How a two-helix binder meets a helical face of an integrase-like protein

The binder in this talk covers a mostly helical face of its target, an integrase-like protein from Actinomycetes. One end of that face is aromatic, with phenylalanine, histidine and tryptophan side chains close together. The rest is strongly charged, with arginines set among a few acidic residues, and a short piece of strand lies alongside. Every structure, contact and ranking described here was computed, and none was measured at the bench.

The target chain, which may be one domain of the full protein: MIDRVRRQFRASAPDRLWFTDLTAIRTSEGFLRAAVVLDAHNRQVISWSTDTYETPKTVIRAFREAIDIRRPAPGCIIHSDRGYQFTSHEWHELAARHGLVVSLGERKSALDNAAMESWFGSLKNEDIHPGGAIKTFADARSRLFHYIWDYNNHRLHSALGYRTPAAYAMLST
The starting binder, a 65-residue minibinder: MSKEEKLEQFEEYLKKLIEYYELQEERYKKSDENKEELKEMYEQAKEKVEDGEEKLKKLKEELKK

Folding the sequences together gives this model.
């Protein structure tokens, strides 16, 4: 199977290619798991979900919410790394039920999910580190919520003609 | 953009998120199918509203300083 994501880092229309990944945010109460779904076309974070323990449900809920919000046509690609949560039966079943095509990055390839690596890197460098130590899961969730909102509405991207993801997304609807 | 303008935008976003949450609650109450999945979606939306409202409270307190 050809890895179409390496050749289509940015899609020509919304809801043609979504990136997803899971990260952990350190708090004094433990690690908050955060899953994010990002549209490759307009760079918008479509959805996210969190859990206070490791579970495959985290990515499933984010994916389900993205589908509910965007209602993509069959053929939309959902791209991730090869983590167990993205190879599970439930993940495959959810994608198939809605006509999405699962794409998995090659092991140890930085190019296969670079968009998510960059996004999580920015989250940690811009919100987590400067915000000081995070004491609780609730504080981490509140910071994540606000970072995503601020990112979607205020982050300018040269690839979007120096528009925010939200402004660019409005042009396509 | 001023802090006041960003706060107004954030508050407007929360109103839209509350509308989304209310729609998910209605879907859950009306549906005979997929009840557990719909409950998870409703509960996720509720949590996000609560997280946003907590952040809004902190932002309003910051502006009073």
């Amino acid at each position: 199977m050809i890895d179409r994501v390496r050749r289509q880092f940015r899609a020509s229309a919304p809801d043609r290619l979504w990136f997803t990944d899971l990260t952990a945010i350190r708090t004094s109460e433990g690690f908050l798991r955060a899953a994010v779904v990002l549209d490759a076309h307009n760079r918008q974070v479509i959805s996210w979900s969190t859990d206070t323990y490791e579970t495959p449900k985290t990515v499933i809920r984010a994916f389900r919410e993205a589908i509910d919000i965007r209602r993509p046509a069959p053929g939309c690609i959902i791209h991730s790394d090869r983590g167990y949560q993205f190879t599970s039966h439930e993940w495959h079943e959810l994608a198939a039920r809605h006509g999405l095509v699962v794409s998995l990055g090659e092991r140890k390839s930085a190019l296969d999910n670079a968009a998510m690596e960059s996004w999580f890197g920015s989250l940690k460098n811009e919100d987590i580190h400067p915000g000081g130590a995070i004491k609780t899961f609730a504080d981490a969730r509140s910071r994540l919520f606000h970072y995503i909102w601020d990112y979607n509405n205020h982050r300018l991207h040269s690839a979007l003609g120096y528009r925010t993801p939200a402004a660019y997304a409005m042009l396509s609807t | 953009m001023s802090k006041e303008e960003k706060l107004e935008q954030f508050e407007e976003y929360l109103k839209k998120l509350i509308e989304y949450y209310e729609l998910q609650e209605e879907r859950y109450k009306k549906s005979d199918e997929n009840k557990e999945e719909l409950k998870e979606m409703y509960e996720q939306a509720k949590e996000k509203v609560e997280d946003g409202e907590e952040k809004l409270k902190k932002l309003k307190e910051e502006l009073k300083k």

Two binder helices did the work in the starting model. Helix 1 ran Phe10, Tyr13 and Leu17 along the target's Phe145 and Trp149, then reached the target's Asp68 with Tyr20, Gln24 and Arg27. Helix 2 placed Gln44 and Lys48 near the target's Trp48, Ser49 and Glu65, and set acidic residues against Arg64 and Arg141. This design was the first current lead.

The first variant carried three mutations: isoleucine in place of Tyr13, asparagine in place of Asp51 and arginine in place of Lys58. On helix 1, Tyr13 had packed on Phe145 and Trp149. On helix 2, Asp51 had formed a salt bridge with Arg141 and a hydrogen bond from its backbone to Ser142, while Lys58 had paired with Asp139. The variant scored below the current lead, which stayed in place. The binder shifted in the model: Ile13 kept only Trp149, Asn51 moved onto Phe145, and Arg58 found no lasting partner. One likely factor is that asparagine has no charge to pair with Arg141.

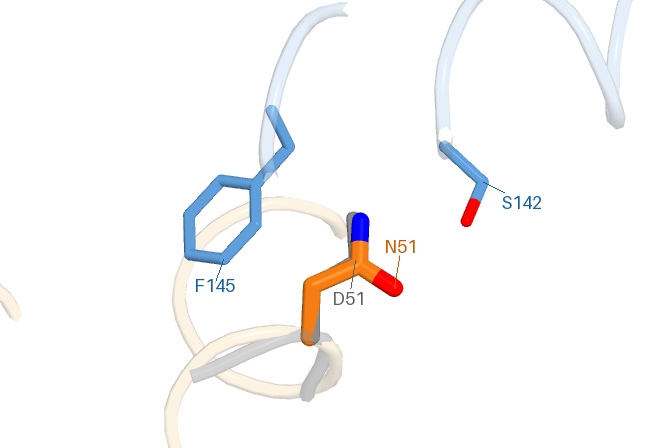
Asparagine in place of Asp51, with the old binder laid onto the new pose, near the target's Ser142 and Phe145; the old side chain is gray, the new one orange and the target's residues blue. Dashes in these pictures mark polar contacts in a single prediction; only those that persist from model to model count as bonds in the text.

Next came phenylalanine in place of Tyr20, tyrosine in place of Met41 and methionine in place of Lys48. Tyr20 had hydrogen-bonded to Asp68 and rested on Ile69. Met41, on helix 2, had lain across Arg64, Glu65 and Asp68. Lys48 had packed on Trp48 and Phe145, bonded to the backbone of Trp48 and paired with Glu65. This variant scored far below the current lead, and the model no longer placed the binder with confidence, so there are no new contacts to read. Methionine at 48 can offer Glu65 neither a charge nor a hydrogen bond, which may have contributed.

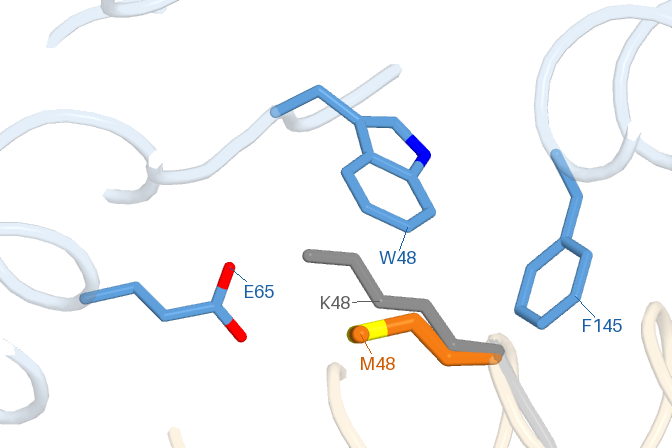
Methionine in place of Lys48, the variant laid onto the earlier design's pose, near the target's Trp48, Glu65 and Phe145.

The third variant stayed on helix 1, with aspartate in place of Lys6, glutamine in place of Phe10 and lysine in place of Tyr13. Lys6 had paired with Asp150 and packed on His154. Phe10 had covered Phe145, His146 and Trp149, and Tyr13 the first and last of those. Again the score fell far below the current lead, without a trustworthy placement. Aspartate at 6 would put a negative charge near Asp150, where there had been attraction, though the set doesn't show which mutation mattered most.

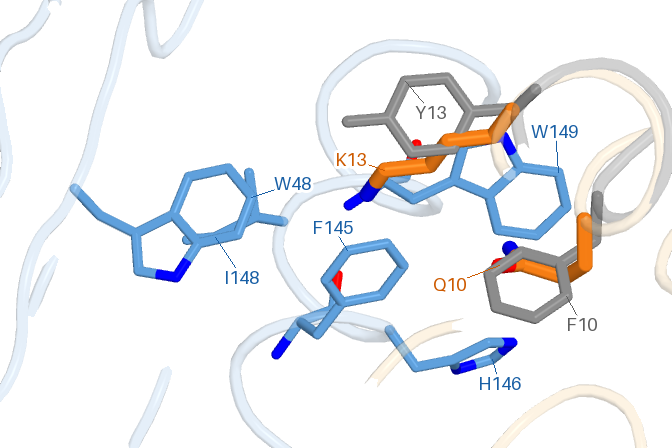
Glutamine in place of Phe10 and lysine in place of Tyr13, the variant laid onto the earlier design's pose, near the target's Phe145, His146 and Trp149.

Then tryptophan stood in place of Gln9, isoleucine in place of Tyr13 and tyrosine in place of Lys48. Gln9 had packed on Trp149 and hydrogen-bonded to His154; Tyr13 and Lys48 had the contacts already described. The result was far below the current lead, and the binder's position was left unresolved. A bulky ring may have been hard to fit where the slim chain of Lys48 had lain.

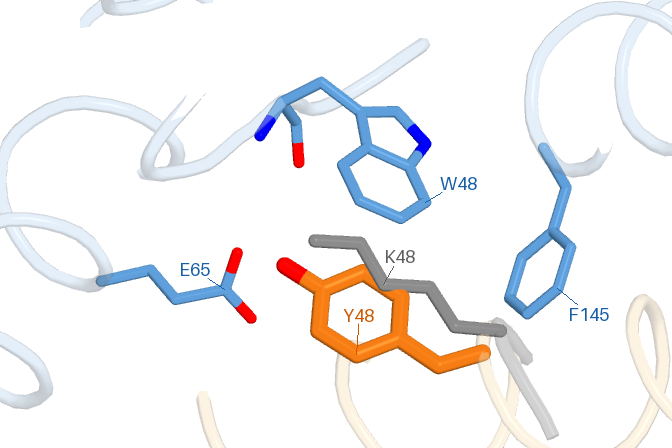
Tyrosine in place of Lys48, the variant laid onto the earlier design's pose, near the target's Trp48, Glu65 and Phe145.

The fifth variant was confined to helix 2: leucine in place of Glu37, histidine in place of Lys48 and isoleucine in place of Leu59. Glu37 had packed on Arg64 and formed salt bridges with Arg64 and Arg97. Lys48 had bridged Trp48 and Glu65, and Leu59 had only brushed His146. It too scored far below the current lead, with no reliable pose. The earlier contacts don't account for so large a drop, since histidine can still hydrogen-bond and isoleucine is as greasy as leucine.

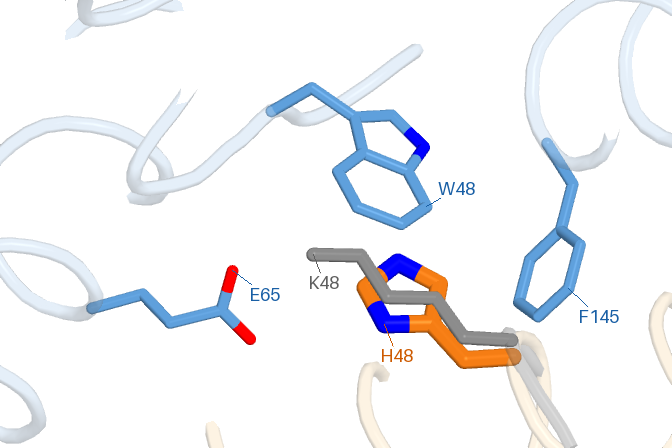
Histidine in place of Lys48, the variant laid onto the earlier design's pose, near the target's Trp48, Glu65 and Phe145.

Arginine in place of Tyr20, asparagine in place of Glu37 and lysine in place of Gly52 made up the next set. Tyr20 had met Asp68 and Ile69, Glu37 had paired with two arginines, and Gly52, on helix 2, had lain lightly against Phe145. The variant landed far below the current lead, and the prediction settled on no dependable arrangement. Lysine at 52 adds length and charge beside an aromatic ring that glycine had left uncrowded, which is one possible cause among three.

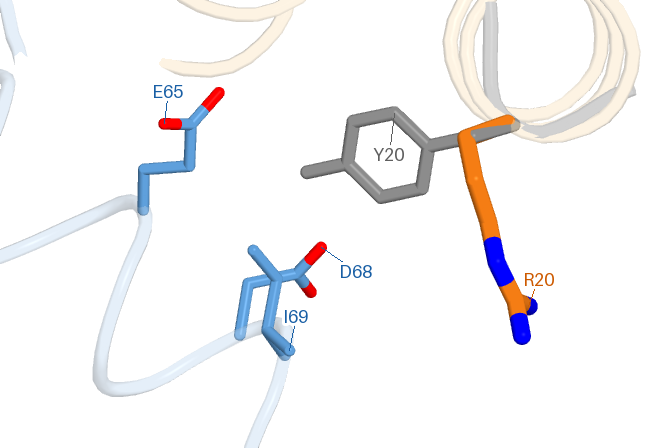
Arginine in place of Tyr20, the variant laid onto the earlier design's pose, near the target's Glu65, Asp68 and Ile69.

The seventh variant had leucine in place of both Phe10 and Tyr13, and methionine in place of Gln44. The first two had formed the aromatic contact with Phe145 and Trp149. Gln44, on helix 2, had hydrogen-bonded to Ser49, Arg61 and Glu65. Once more the score was far below the current lead and the pose was lost. Methionine cannot replace glutamine's side-chain hydrogen bonds, a plausible part of the loss.

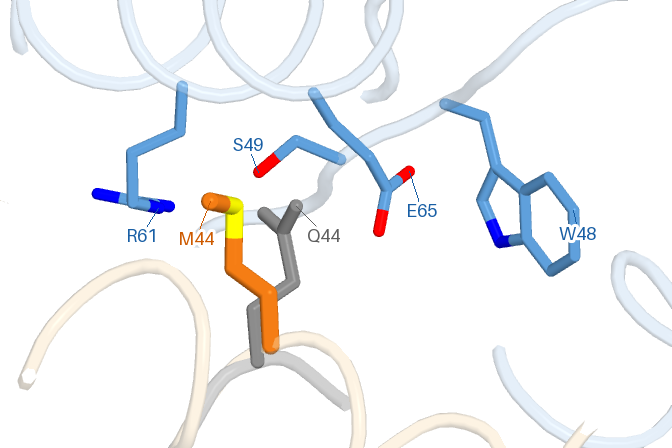
Methionine in place of Gln44, the variant laid onto the earlier design's pose, near the target's Trp48, Ser49, Arg61 and Glu65.

Isoleucine in place of Gln9, alanine in place of Arg27 and arginine in place of Lys58 followed. Gln9 had touched Trp149 and His154, Arg27 had formed a salt bridge with Asp68 near the far end of helix 1, and Lys58 had paired with Asp139. This variant also scored far below the current lead, with nothing firm to say about where the binder sat. Alanine leaves Asp68 without its charged partner, which probably did not help.

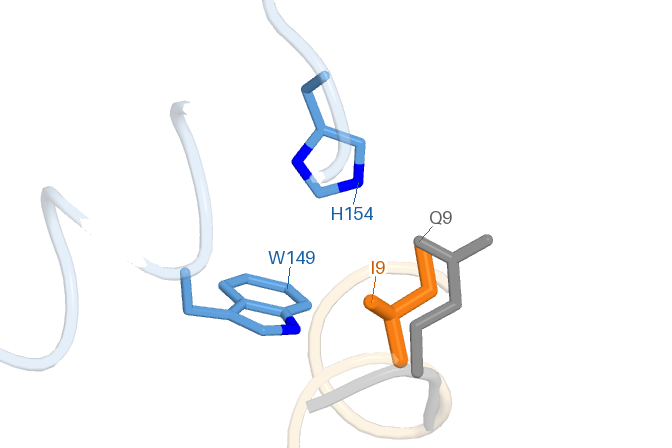
Isoleucine in place of Gln9, the variant laid onto the earlier design's pose, near the target's Trp149 and His154.

The ninth variant changed three helix 2 residues: leucine in place of Glu37, asparagine in place of Glu47 and leucine in place of Lys55. Glu37 had paired with Arg64 and Arg97, Glu47 had packed on and paired with Arg141, and Lys55 had lain against His146. This one scored above the current lead and replaced it. Leu37 made only light contact with Ile60, Arg61 and Arg64, and Asn47 still packed on Arg141 without the salt bridge. Leu55 now covered Phe145 as well as His146. A greasy side chain suits that aromatic patch, a likely contribution, but the three mutations were never separated.

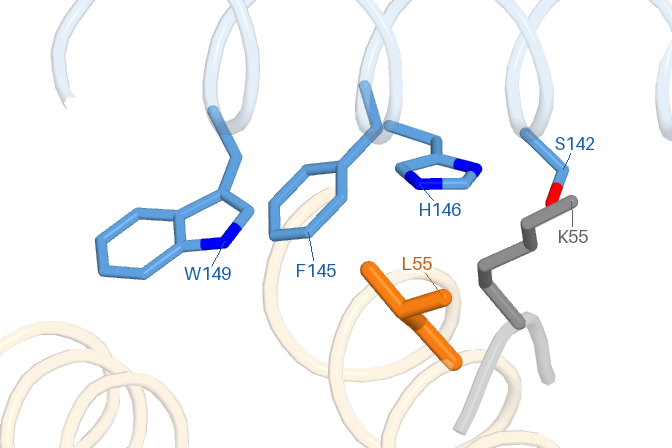
Leucine in place of Lys55, near the target's Ser142, Phe145, His146 and Trp149.

On this new lead, the next mutations were tryptophan in place of Tyr20, lysine in place of Arg27 and isoleucine in place of Leu37. In the lead, Tyr20 packed on Glu65, Arg27 held its salt bridge with Asp68, and Leu37 sat loosely by the arginines. The variant scored below the current lead, which was kept. Trp20 only grazed Asp68 and Ile69, Lys27 preserved the salt bridge, and Ile37 packed on Arg64. Elsewhere, binder Glu40 lost its salt bridge with Arg61. Tryptophan's extra size may have suited position 20 less well.

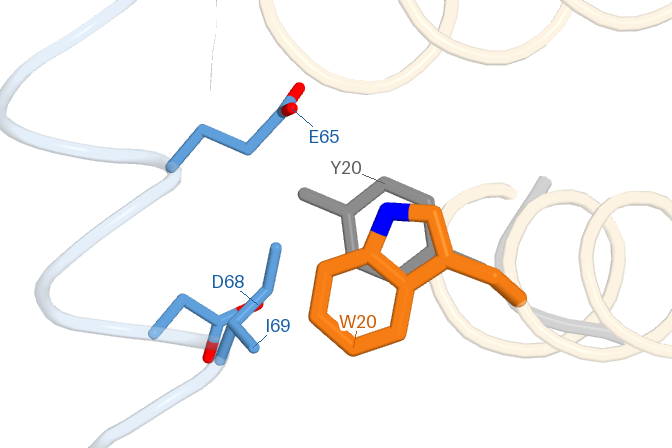
Tryptophan in place of Tyr20, near the target's Glu65, Asp68 and Ile69.

Methionine in place of Tyr20, arginine in place of Glu36 and serine in place of Glu50 came next. Tyr20 packed on Glu65, Glu36 had no steady contact, and Glu50 came only loosely near Arg141. The score was about level with the current lead, so the lead did not change. Met20 moved to Ile69, Arg36 came close to the like-charged Lys57, and Ser50 touched nothing steadily. Binder Tyr21 and Tyr28 gained hydrogen bonds to Glu65 and Asp68, which may have offset what was lost.

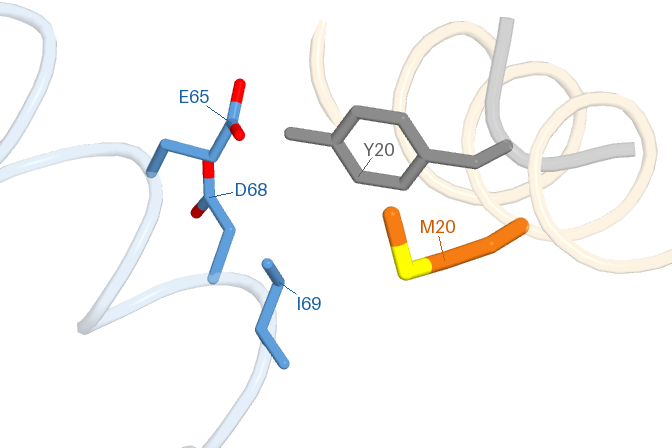
Methionine in place of Tyr20, near the target's Glu65, Asp68 and Ile69.

The twelfth variant had lysine in place of Tyr13, histidine in place of Lys48 and isoleucine in place of Glu54. Tyr13 packed on Phe145 and Trp149, Lys48 served Trp48, Phe145 and Glu65, and Glu54, on helix 2, hydrogen-bonded to Ser142. It scored above the current lead and took its place. Lys13 kept its packing on Trp149. His48 kept the bond to the backbone of Trp48 and exchanged the salt bridge with Glu65 for a hydrogen bond, while Ile54 only skimmed Ser142. Histidine is both polar and aromatic, which may suit a spot between Trp48 and Glu65. Lysine at 13 and histidine at 48 had each appeared earlier in sets that fell far short, so their company evidently matters.

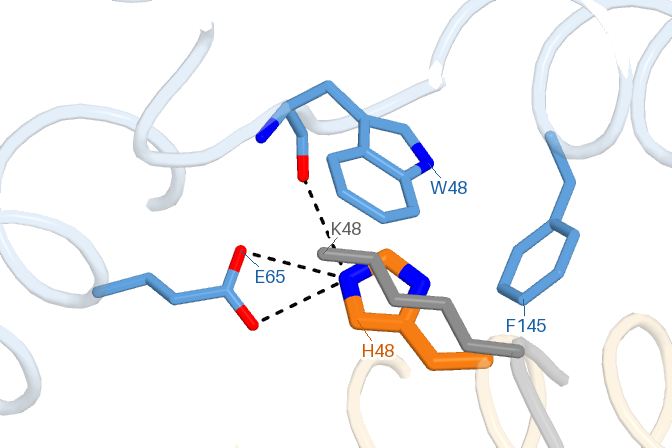
Histidine in place of Lys48, near the target's Trp48, Glu65 and Phe145.

From there, valine was placed at Lys13, lysine at Arg27 and tryptophan at Gly52. Lys13 packed on Trp149, Arg27 paired with Asp68 while lying near Arg64 and Arg71, and Gly52 lightly met Phe145. The variant scored far below the current lead. Yet Lys27 kept its salt bridge, Trp52 packed on Phe145 and Trp149, and Val13 still touched both lightly. Gln9 did lose its contacts with Asn153, but the contacts as a whole do not explain a drop of this size.

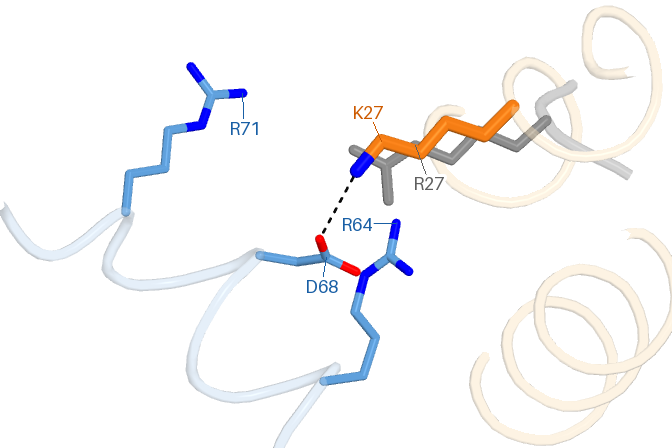
Lysine in place of Arg27, near the target's Arg64, Asp68 and Arg71.

Leucine in place of Gln9, isoleucine in place of Asn47 and methionine in place of His48 were then combined. Gln9 packed on Trp149 and Asn153 and hydrogen-bonded to the latter, Asn47 lay on Arg141, and His48 bonded to Trp48's backbone and to Glu65. The outcome was far below the current lead, and the binder lost its confident placement. All three replacements swap a polar side chain for a greasy one, so lost hydrogen bonds are a reasonable suspicion.

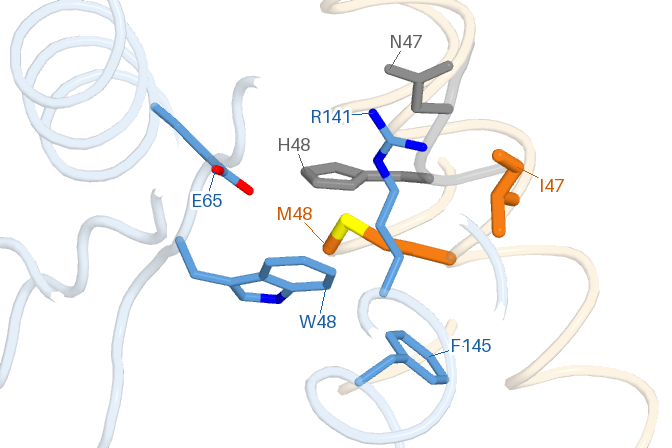
Methionine in place of His48 and isoleucine in place of Asn47, the variant laid onto the earlier design's pose, near the target's Trp48, Glu65, Arg141 and Phe145.

The following variant had threonine in place of Lys13 and methionine in place of both Arg27 and Leu37. Those residues respectively packed on Trp149, paired with Asp68 and lightly touched Ile60, Arg61 and Arg64. It scored below the current lead. Thr13 both packed on and hydrogen-bonded to Trp149, and Met37 packed on Arg64, but Met27 had no steady contact. Losing the positive charge opposite Asp68 is the likeliest cost visible in the model.

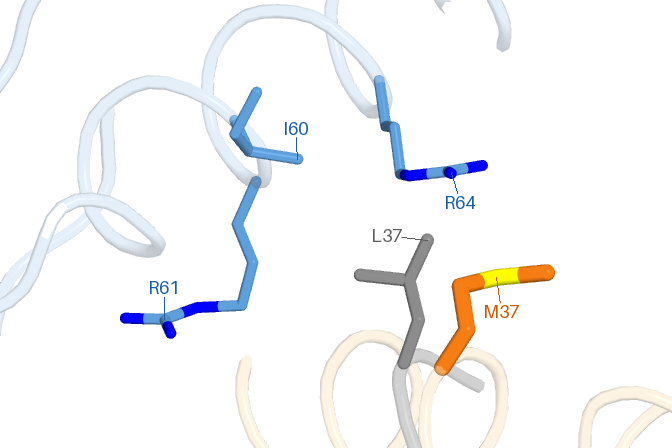
Methionine in place of Leu37, near the target's Ile60, Arg61 and Arg64.

The last variant placed glutamate at Leu23, alanine at Gln24 and aspartate at Asn47. Leu23 had no steady contact, Gln24 hydrogen-bonded to Asp68, and Asn47 packed on Arg141. The score was about the same as the current lead's, and the lead was retained. Glu23 remained without a partner and Ala24 lost the bond to Asp68, while Asp47 added a salt bridge with Arg141. That gain and that loss may have roughly cancelled.

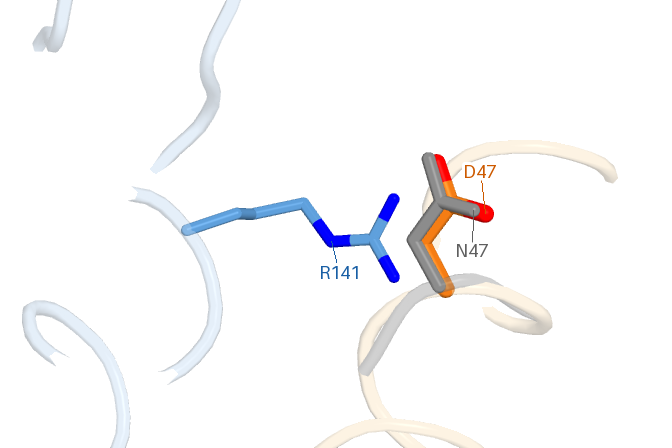
Aspartate in place of Asn47, near the target's Arg141.

The overall best was therefore the twelfth variant, which scored far above the starting design and had a confidently predicted interface. It differs from the start by Lys13, Leu37, Asn47, His48, Ile54 and Leu55.

The final binder: MSKEEKLEQFEEKLKKLIEYYELQEERYKKSDENKELLKEMYEQAKNHVEDGEILLKKLKEELKK

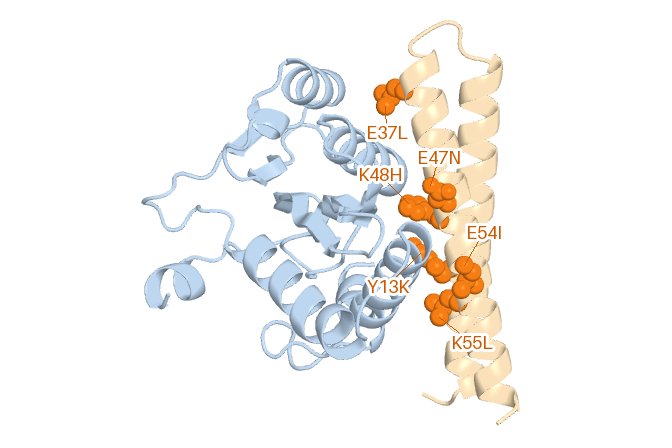
The whole final complex, with the target in pale blue, the binder in pale orange and the side chains that differ from the start as orange spheres.

What, then, does this target want from a binder? Against Phe145, His146 and Trp149, the predictions favor Phe10 and Leu55, with Gln9 beside them and Lys13 lying along Trp149. Every replacement tried at 9 or 10 came in a set that fell far short. Position 13 depended on context: lysine appeared in both a failed set and the best design, while isoleucine, leucine, valine and threonine appeared only in sets that scored lower.

Near Glu65 and Trp48, they favor polar side chains: glutamine at 44, and histidine or lysine at 48. Methionine at either position, or tyrosine at 48, came only with large drops. Opposite Asp68, arginine at 27 looks best kept, since lysine, alanine and methionine all came with lower scores, even though lysine held the salt bridge. Tyr20 is a sound default there, although methionine held level.

Around Arg141, Asp51 is worth keeping, and position 47 seems to accept asparagine or aspartate, whereas isoleucine came with a large drop. Leucine at 37 was part of the best design despite its light contacts. Position 52 is probably best left as glycine, because lysine and tryptophan both arrived in sets that did badly. Since mutations were always made in threes, each of these lessons is a lean in the predictions, and only binding experiments could confirm it.